The target is a TF-B3 domain-containing protein from Arachis.

Target sequence: MPSLANFRFFKFIIPNMDNQIRMPTALSNLVRETMSNPIEISTTNGQSWSISWGVEEEHPHRIVFTGGWRDFCKHYHLRISSMLLLSYHQPKFFYVAIHGTSFCEINYGR

Starting binder sequence: DEFLFLYEDVDGKELAFRISRRDIEEVHEEFVSYVRDALERGDDSDDGFRDLRRKIKDFLEEKKGLKPLPQ

All structures and binding outcomes here come from prediction, not from measurement.

The first variant makes the binder substitutions F3W, E29R, L39I and S45T. F3, on the first strand, lies against target R8, F9 and L85, and E29, on the first helix, meets target F103. L39 and S45 make no lasting contact. With these substitutions, the binder is predicted to bind much more tightly.

W3 keeps the old contacts and adds target F10 and L86, while R29 stays on target F103. The larger ring plausibly covers this mostly hydrophobic patch better, though its contribution is not isolated. All four substitutions carry forward, and this design becomes the parent.

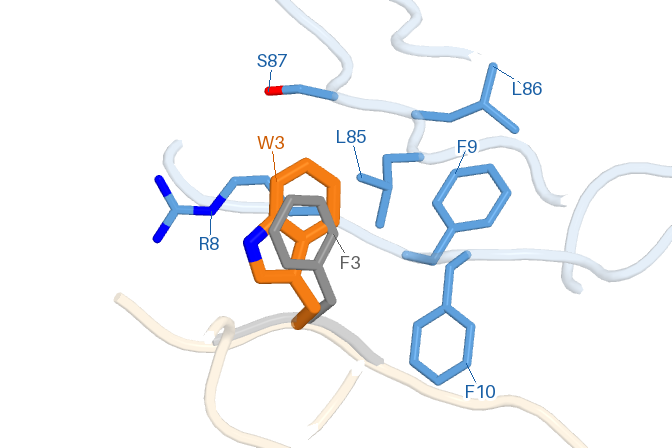
F3W beside target R8, F9, F10, L85 and L86, with the old side chain gray, the new one orange and target residues blue. Dashes in these pictures mark polar contacts in a single prediction; some don't hold up in repeat predictions, and the text doesn't count them.

Next come L4E and E14D. The parent's L4 touches target P2, F7 and F9 and forms backbone hydrogen bonds with R8 and F10. Binder E14, on the second strand, contacts target P24, T25 and A26. The modelled hold on the target becomes far looser.

E4 only grazes target R8, and the shorter D14 keeps just target T25. A charge among aromatic residues probably unsettles the pairing between binder and target strands.

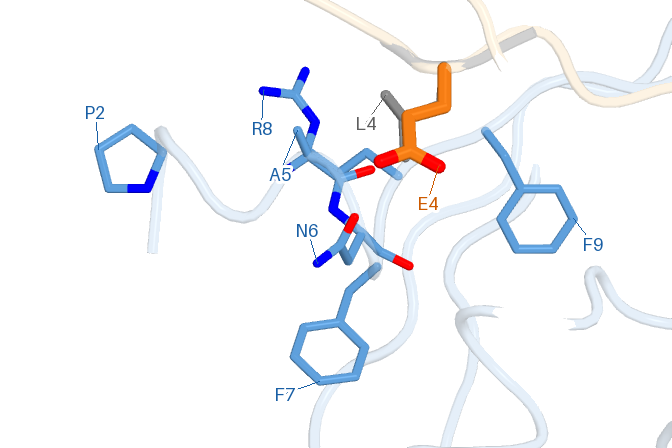
L4E with target P2, F7, R8 and F9.

Another variant combines E14M, R29Y, F49Y and Q71D. In the parent, E14 hydrogen-bonds to the target backbone at T25 and A26, R29 meets target F103, F49 on the second helix rests on target P15 and I80, and the terminal Q71 brushes target M1. The combination is predicted to reduce affinity.

Both tyrosines preserve the old contacts. M14 moves to target R22 and R62, while D71 bonds to target T25 and R62. These new bonds may not repay the loss of those made by the binder's E14.

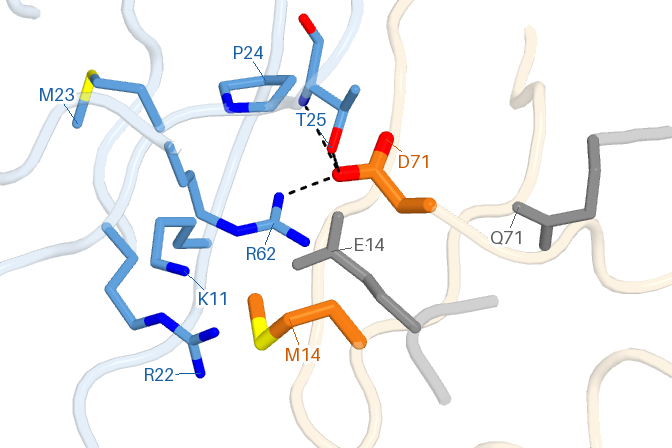
E14M and Q71D near target R22, T25 and R62, with the old binder overlaid on the new pose.

D1E, I19V, R29E and F31Y alter residues that respectively form a salt bridge with target R8, touch target F10, meet target F103, and sit among target F12, I14 and S81. Relative to the parent, the set is expected to be strongly detrimental.

E1 loses the salt bridge, and Y31 trades target I14 for a hydrogen bond to the backbone of I13. V19 and E29 keep their partners. The lost bridge or a hydroxyl in a greasy site could be responsible.

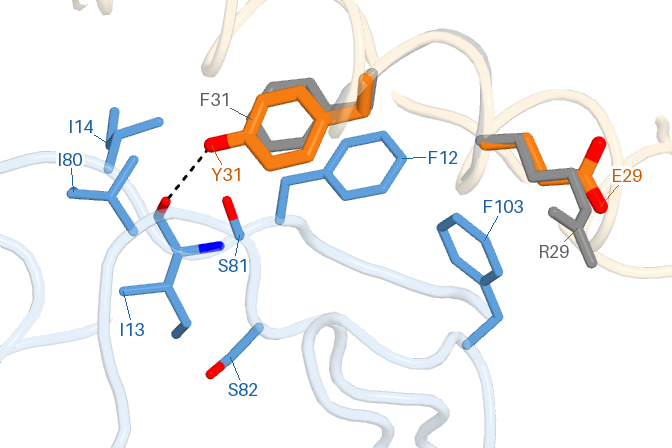
F31Y and R29E with target F12, I13, I14, S81 and F103.

Now consider L4D, E14L, F31I and Q71E. The parent's L4 lies along target F7 and F9, E14 holds the target backbone at T25, F31 spans target F12, I14 and S81, and Q71 is nearly free. Predicted affinity sinks far below the parent's.

D4 retains the strand pairing but loses target P2 and F7. L14 turns toward target R22 and R62, I31 reaches only target F12, and E71 skims target T25. Backbone pairing alone seems insufficient when the side chains cover less of the target.

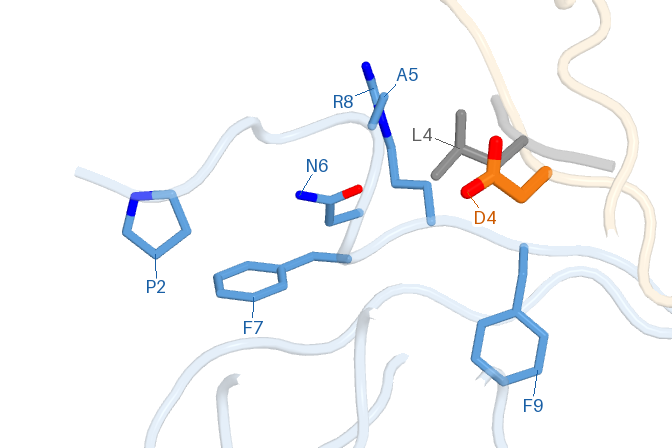
L4D with target P2, F7, R8 and F9.

W3D, L4D, R29W and D46H are tried together. W3 and L4 cover the target strand around F9, R29 meets target F103, and D46, on the second helix, touches target P15 and hydrogen-bonds to N16. Binding drops sharply, according to the model.

D3 forms a salt bridge with target R8, but the hydrophobic contacts and backbone pairing of positions 3 and 4 vanish. W29 stays on target F103, and H46 disengages. A charge pair is apparently poor compensation for that much nonpolar contact.

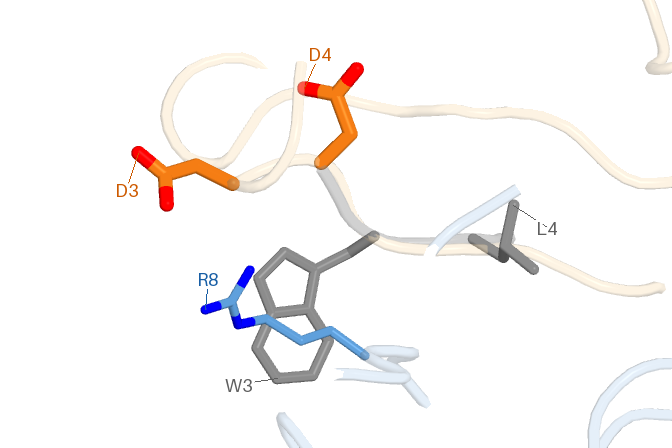
L4D and W3D near target R8, with the old binder overlaid on the new pose.

V27T and I56M change one residue in each helix. V27 touches target F10 and F12, and I56 also meets target F12. With this pair, the binder is predicted to bind less tightly.

T27 keeps the same neighbors, whereas M56 hardly reaches target F12. Threonine resembles valine in shape but brings a hydroxyl to an aromatic surface, and flexible methionine may fit less snugly than isoleucine.

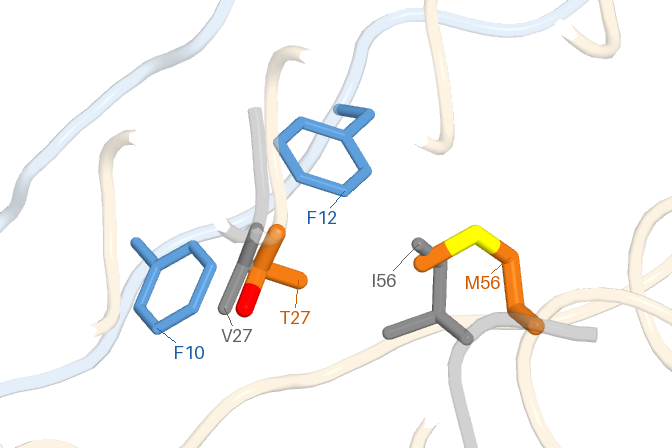
V27T and I56M with target F10 and F12.

The next variant carries L4Y, F5I, F31Y and I56S. In the parent, L4 pairs with the target strand, F5 lies on target F10 and F12, and F31 and I56 also contact target F12. The computed hold is much looser.

Y4 loses the backbone pairing, I5 keeps only target F10, and S56 scarcely meets target F12. Y31 again bonds to the backbone of target I13. Thinner coverage of target F12 and disrupted pairing probably both contribute.

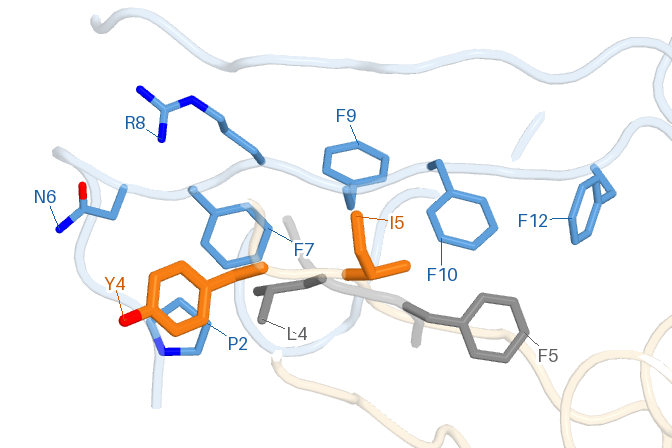
L4Y and F5I with target F7, R8, F9, F10 and F12.

W3P, R21E, D46Q and I56V come next. W3 covers the patch around target F9 and L85, R21 on the first helix brushes target L85 and H99, D46 contacts target P15 and N16, and I56 meets target F12. The model treats this as a strongly affinity-reducing change.

The binder shifts, with E21 forming a salt bridge to target R8, P3 just grazing that arginine, and Q46 and V56 out of steady contact. Proline lacks both a broad aromatic surface and a backbone NH, so it likely suits this strand poorly.

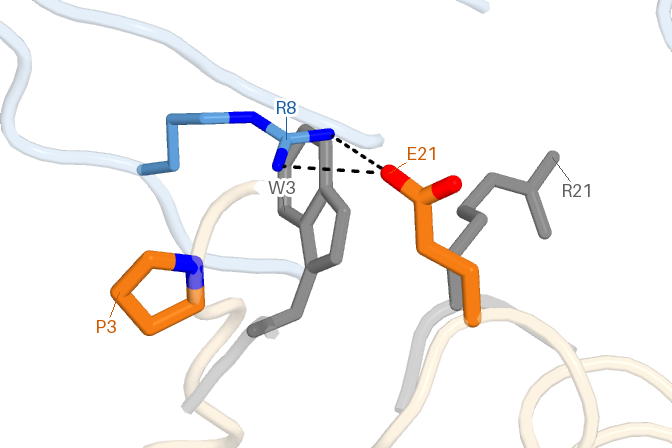
W3P and R21E near target R8, with the old binder overlaid on the new pose.

W3F restores the starting residue at the target's F9 and L85 patch, alongside E25R, R29K and R50D. The parent's E25 and R29 touch target F103, and R50 touches target I14. Together, the substitutions are predicted to be very detrimental to binding.

F3 makes only glancing contact with target R8, and D50 lets go of the target, while R25 and K29 remain on target F103. This supports a preference for tryptophan at position 3, although the charge reversals may matter too.

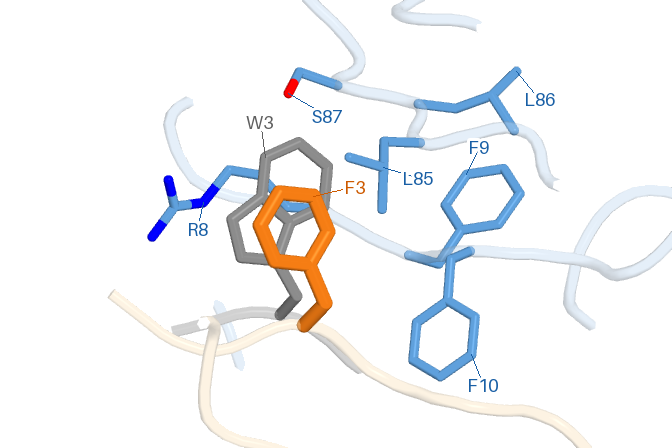
W3F with target R8, F9, F10, L85 and L86.

H28R and V35A both fall on the first helix. H28 nestles among target F12, M83, H99 and F103 and hydrogen-bonds to the backbone of S81, while V35 touches target I80. The variant's expected affinity falls far below the parent's.

R28 bonds instead to the backbone of target G100 and S102, giving up H99 and S81, and A35 hardly reaches target I80. Compact histidine may fit this pocket better than a long arginine, and alanine may leave a gap.

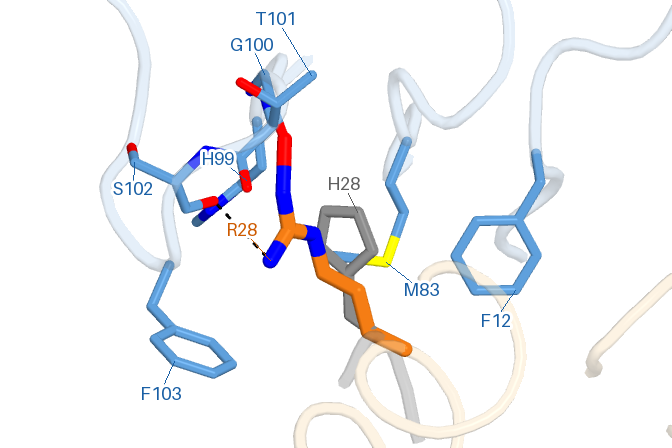
H28R with target F12, M83, H99, G100, S102 and F103.

Take F5I, I24F, R29W and V32M. F5 rests on target F10 and F12. On the first helix, I24 meets target F10, M83 and L85, and R29 and V32 touch target F103. Modelled binding drops steeply.

The pose shifts, and binder W3 leaves target R8, F9 and F10. I5 now touches target P2 and pairs with the F10 backbone, F24 loses target L85, W29 keeps its partner, and M32 adds target S81 and T101. A bulkier helix face and a smaller strand residue may together unseat the binder.

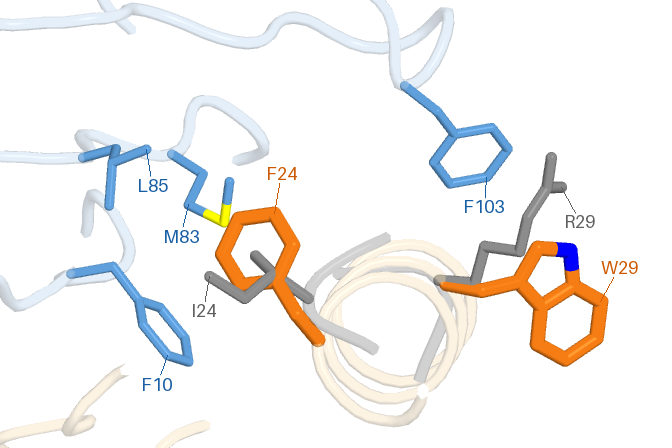
I24F and R29W with target F10, M83, L85 and F103.

E8P and I19T affect the two binder strands. E8 forms salt bridges with target R22 and R62, and I19 lies against target F10. With these substitutions, the binder is predicted to bind far less tightly.

The binder moves, placing P8 against target I14 and M17, while T19 stays on target F10. Proline removes the charge and may distort the strand, and threonine offers the aromatic ring a more polar partner.

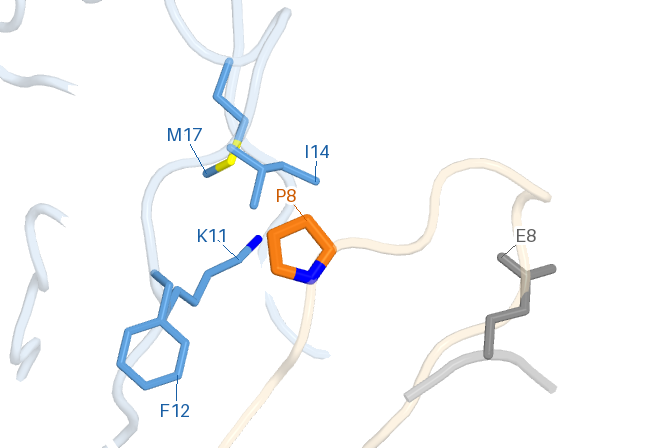
E8P near target K11, F12, I14 and M17, with the old binder overlaid on the new pose.

F31L and F49S replace two helical phenylalanines. F31 contacts target F12, I14 and S81, and F49 contacts target P15 and I80. The predicted effect is a much looser hold.

L31 retains only target F12, and S49 only target P15. The smaller side chains seem unable to span these neighboring parts of the target as the rings do.

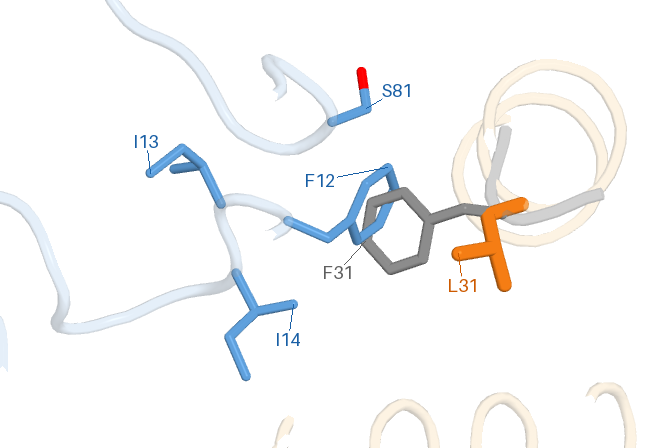
F31L with target F12, I13, I14 and S81.

Another variant pairs E2M with I24G. E2, on the first strand, only skims target R8, whereas I24 sits against target F10, M83 and L85. The change is computed to reduce affinity greatly.

M2 finds no stable partner, and G24 is almost out of reach of target F10 and M83. Glycine probably leaves a cavity and weakens the helix, making it the likelier cause.

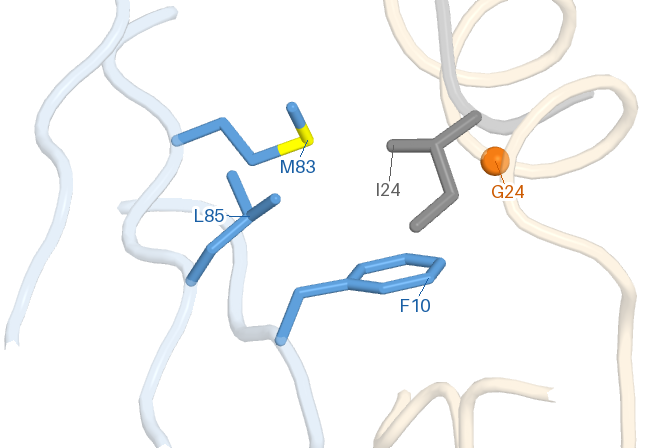
I24G with target F10, M83 and L85.

L6A, I24L, R29A and P70K follow. L6, on the first strand, touches target F9 and P24. I24 meets target F10, M83 and L85, R29 meets target F103, and P70 in the tail brushes target M1. Relative to the parent, the set is expected to be detrimental.

A6 keeps only target P24, L24 exchanges target L85 for F103, and A29 and K70 have no lasting contacts. Several small losses may add up, with too little gained in return.

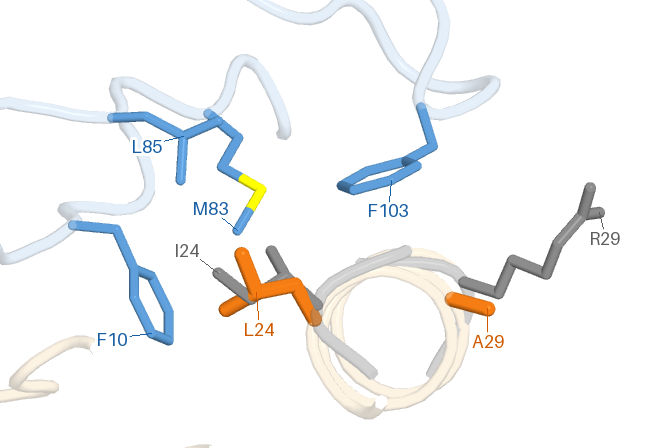
I24L and R29A with target F10, M83, L85 and F103.

L6D and D44V replace the leucine that touches target F9 and P24 and a loop aspartate with no steady target contact. The variant's predicted affinity rises above the parent's.

D6 keeps target P24, forms salt bridges with target K11 and R62, and adds a backbone hydrogen bond to target F10. Binder E8 gives up its salt bridges and settles against target I14, while V44 remains unengaged. Aspartate probably suits position 6 because basic target residues are within reach, though an indirect effect of D44V cannot be excluded. Both substitutions are kept.

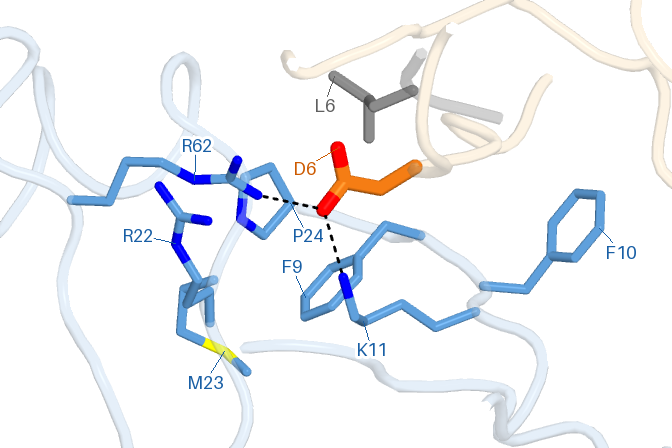
L6D with target F9, F10, K11, P24 and R62.

The best design overall carries F3W, L6D, E29R, L39I, D44V and S45T. It is predicted to bind far more tightly than the starting binder, and its interface is modelled with confidence.

Final binder sequence: DEWLFDYEDVDGKELAFRISRRDIEEVHREFVSYVRDAIERGDVTDDGFRDLRRKIKDFLEEKKGLKPLPQ

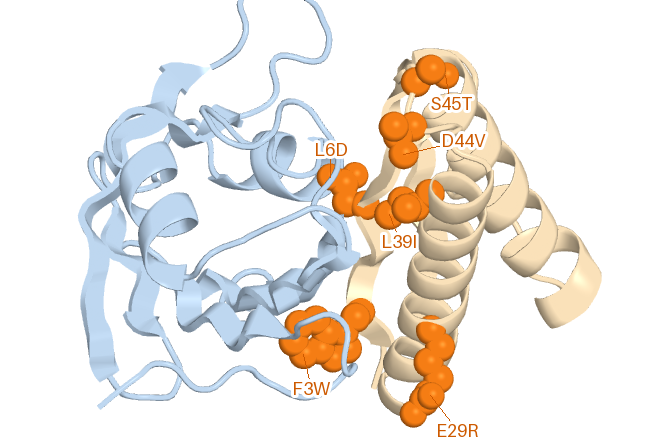
The final complex, with the target pale blue, the binder pale orange and side chains that differ from the start as orange spheres.

The predictions favor a binder whose first strand pairs with the target backbone at R8 and F10 and covers the nearby hydrophobic residues, using tryptophan at position 3, leucine at 4 and phenylalanine at 5. Acidic side chains fit at the edges of this patch: D1 by target R8, D6 by target K11 and R62, and E14 by target T25 and R62.

On the binder's helices, the predictions favor branched nonpolar residues at 24, 27, 35 and 56, histidine at 28, and phenylalanine at 31 and 49, facing the target surface around F10, F12, I80, M83 and F103. They disfavor acids at binder positions 3 and 4, proline in the first strand, glycine at 24, and smaller or more polar replacements on the hydrophobic helix faces. Because every variant combines substitutions, each single-position preference remains an inference.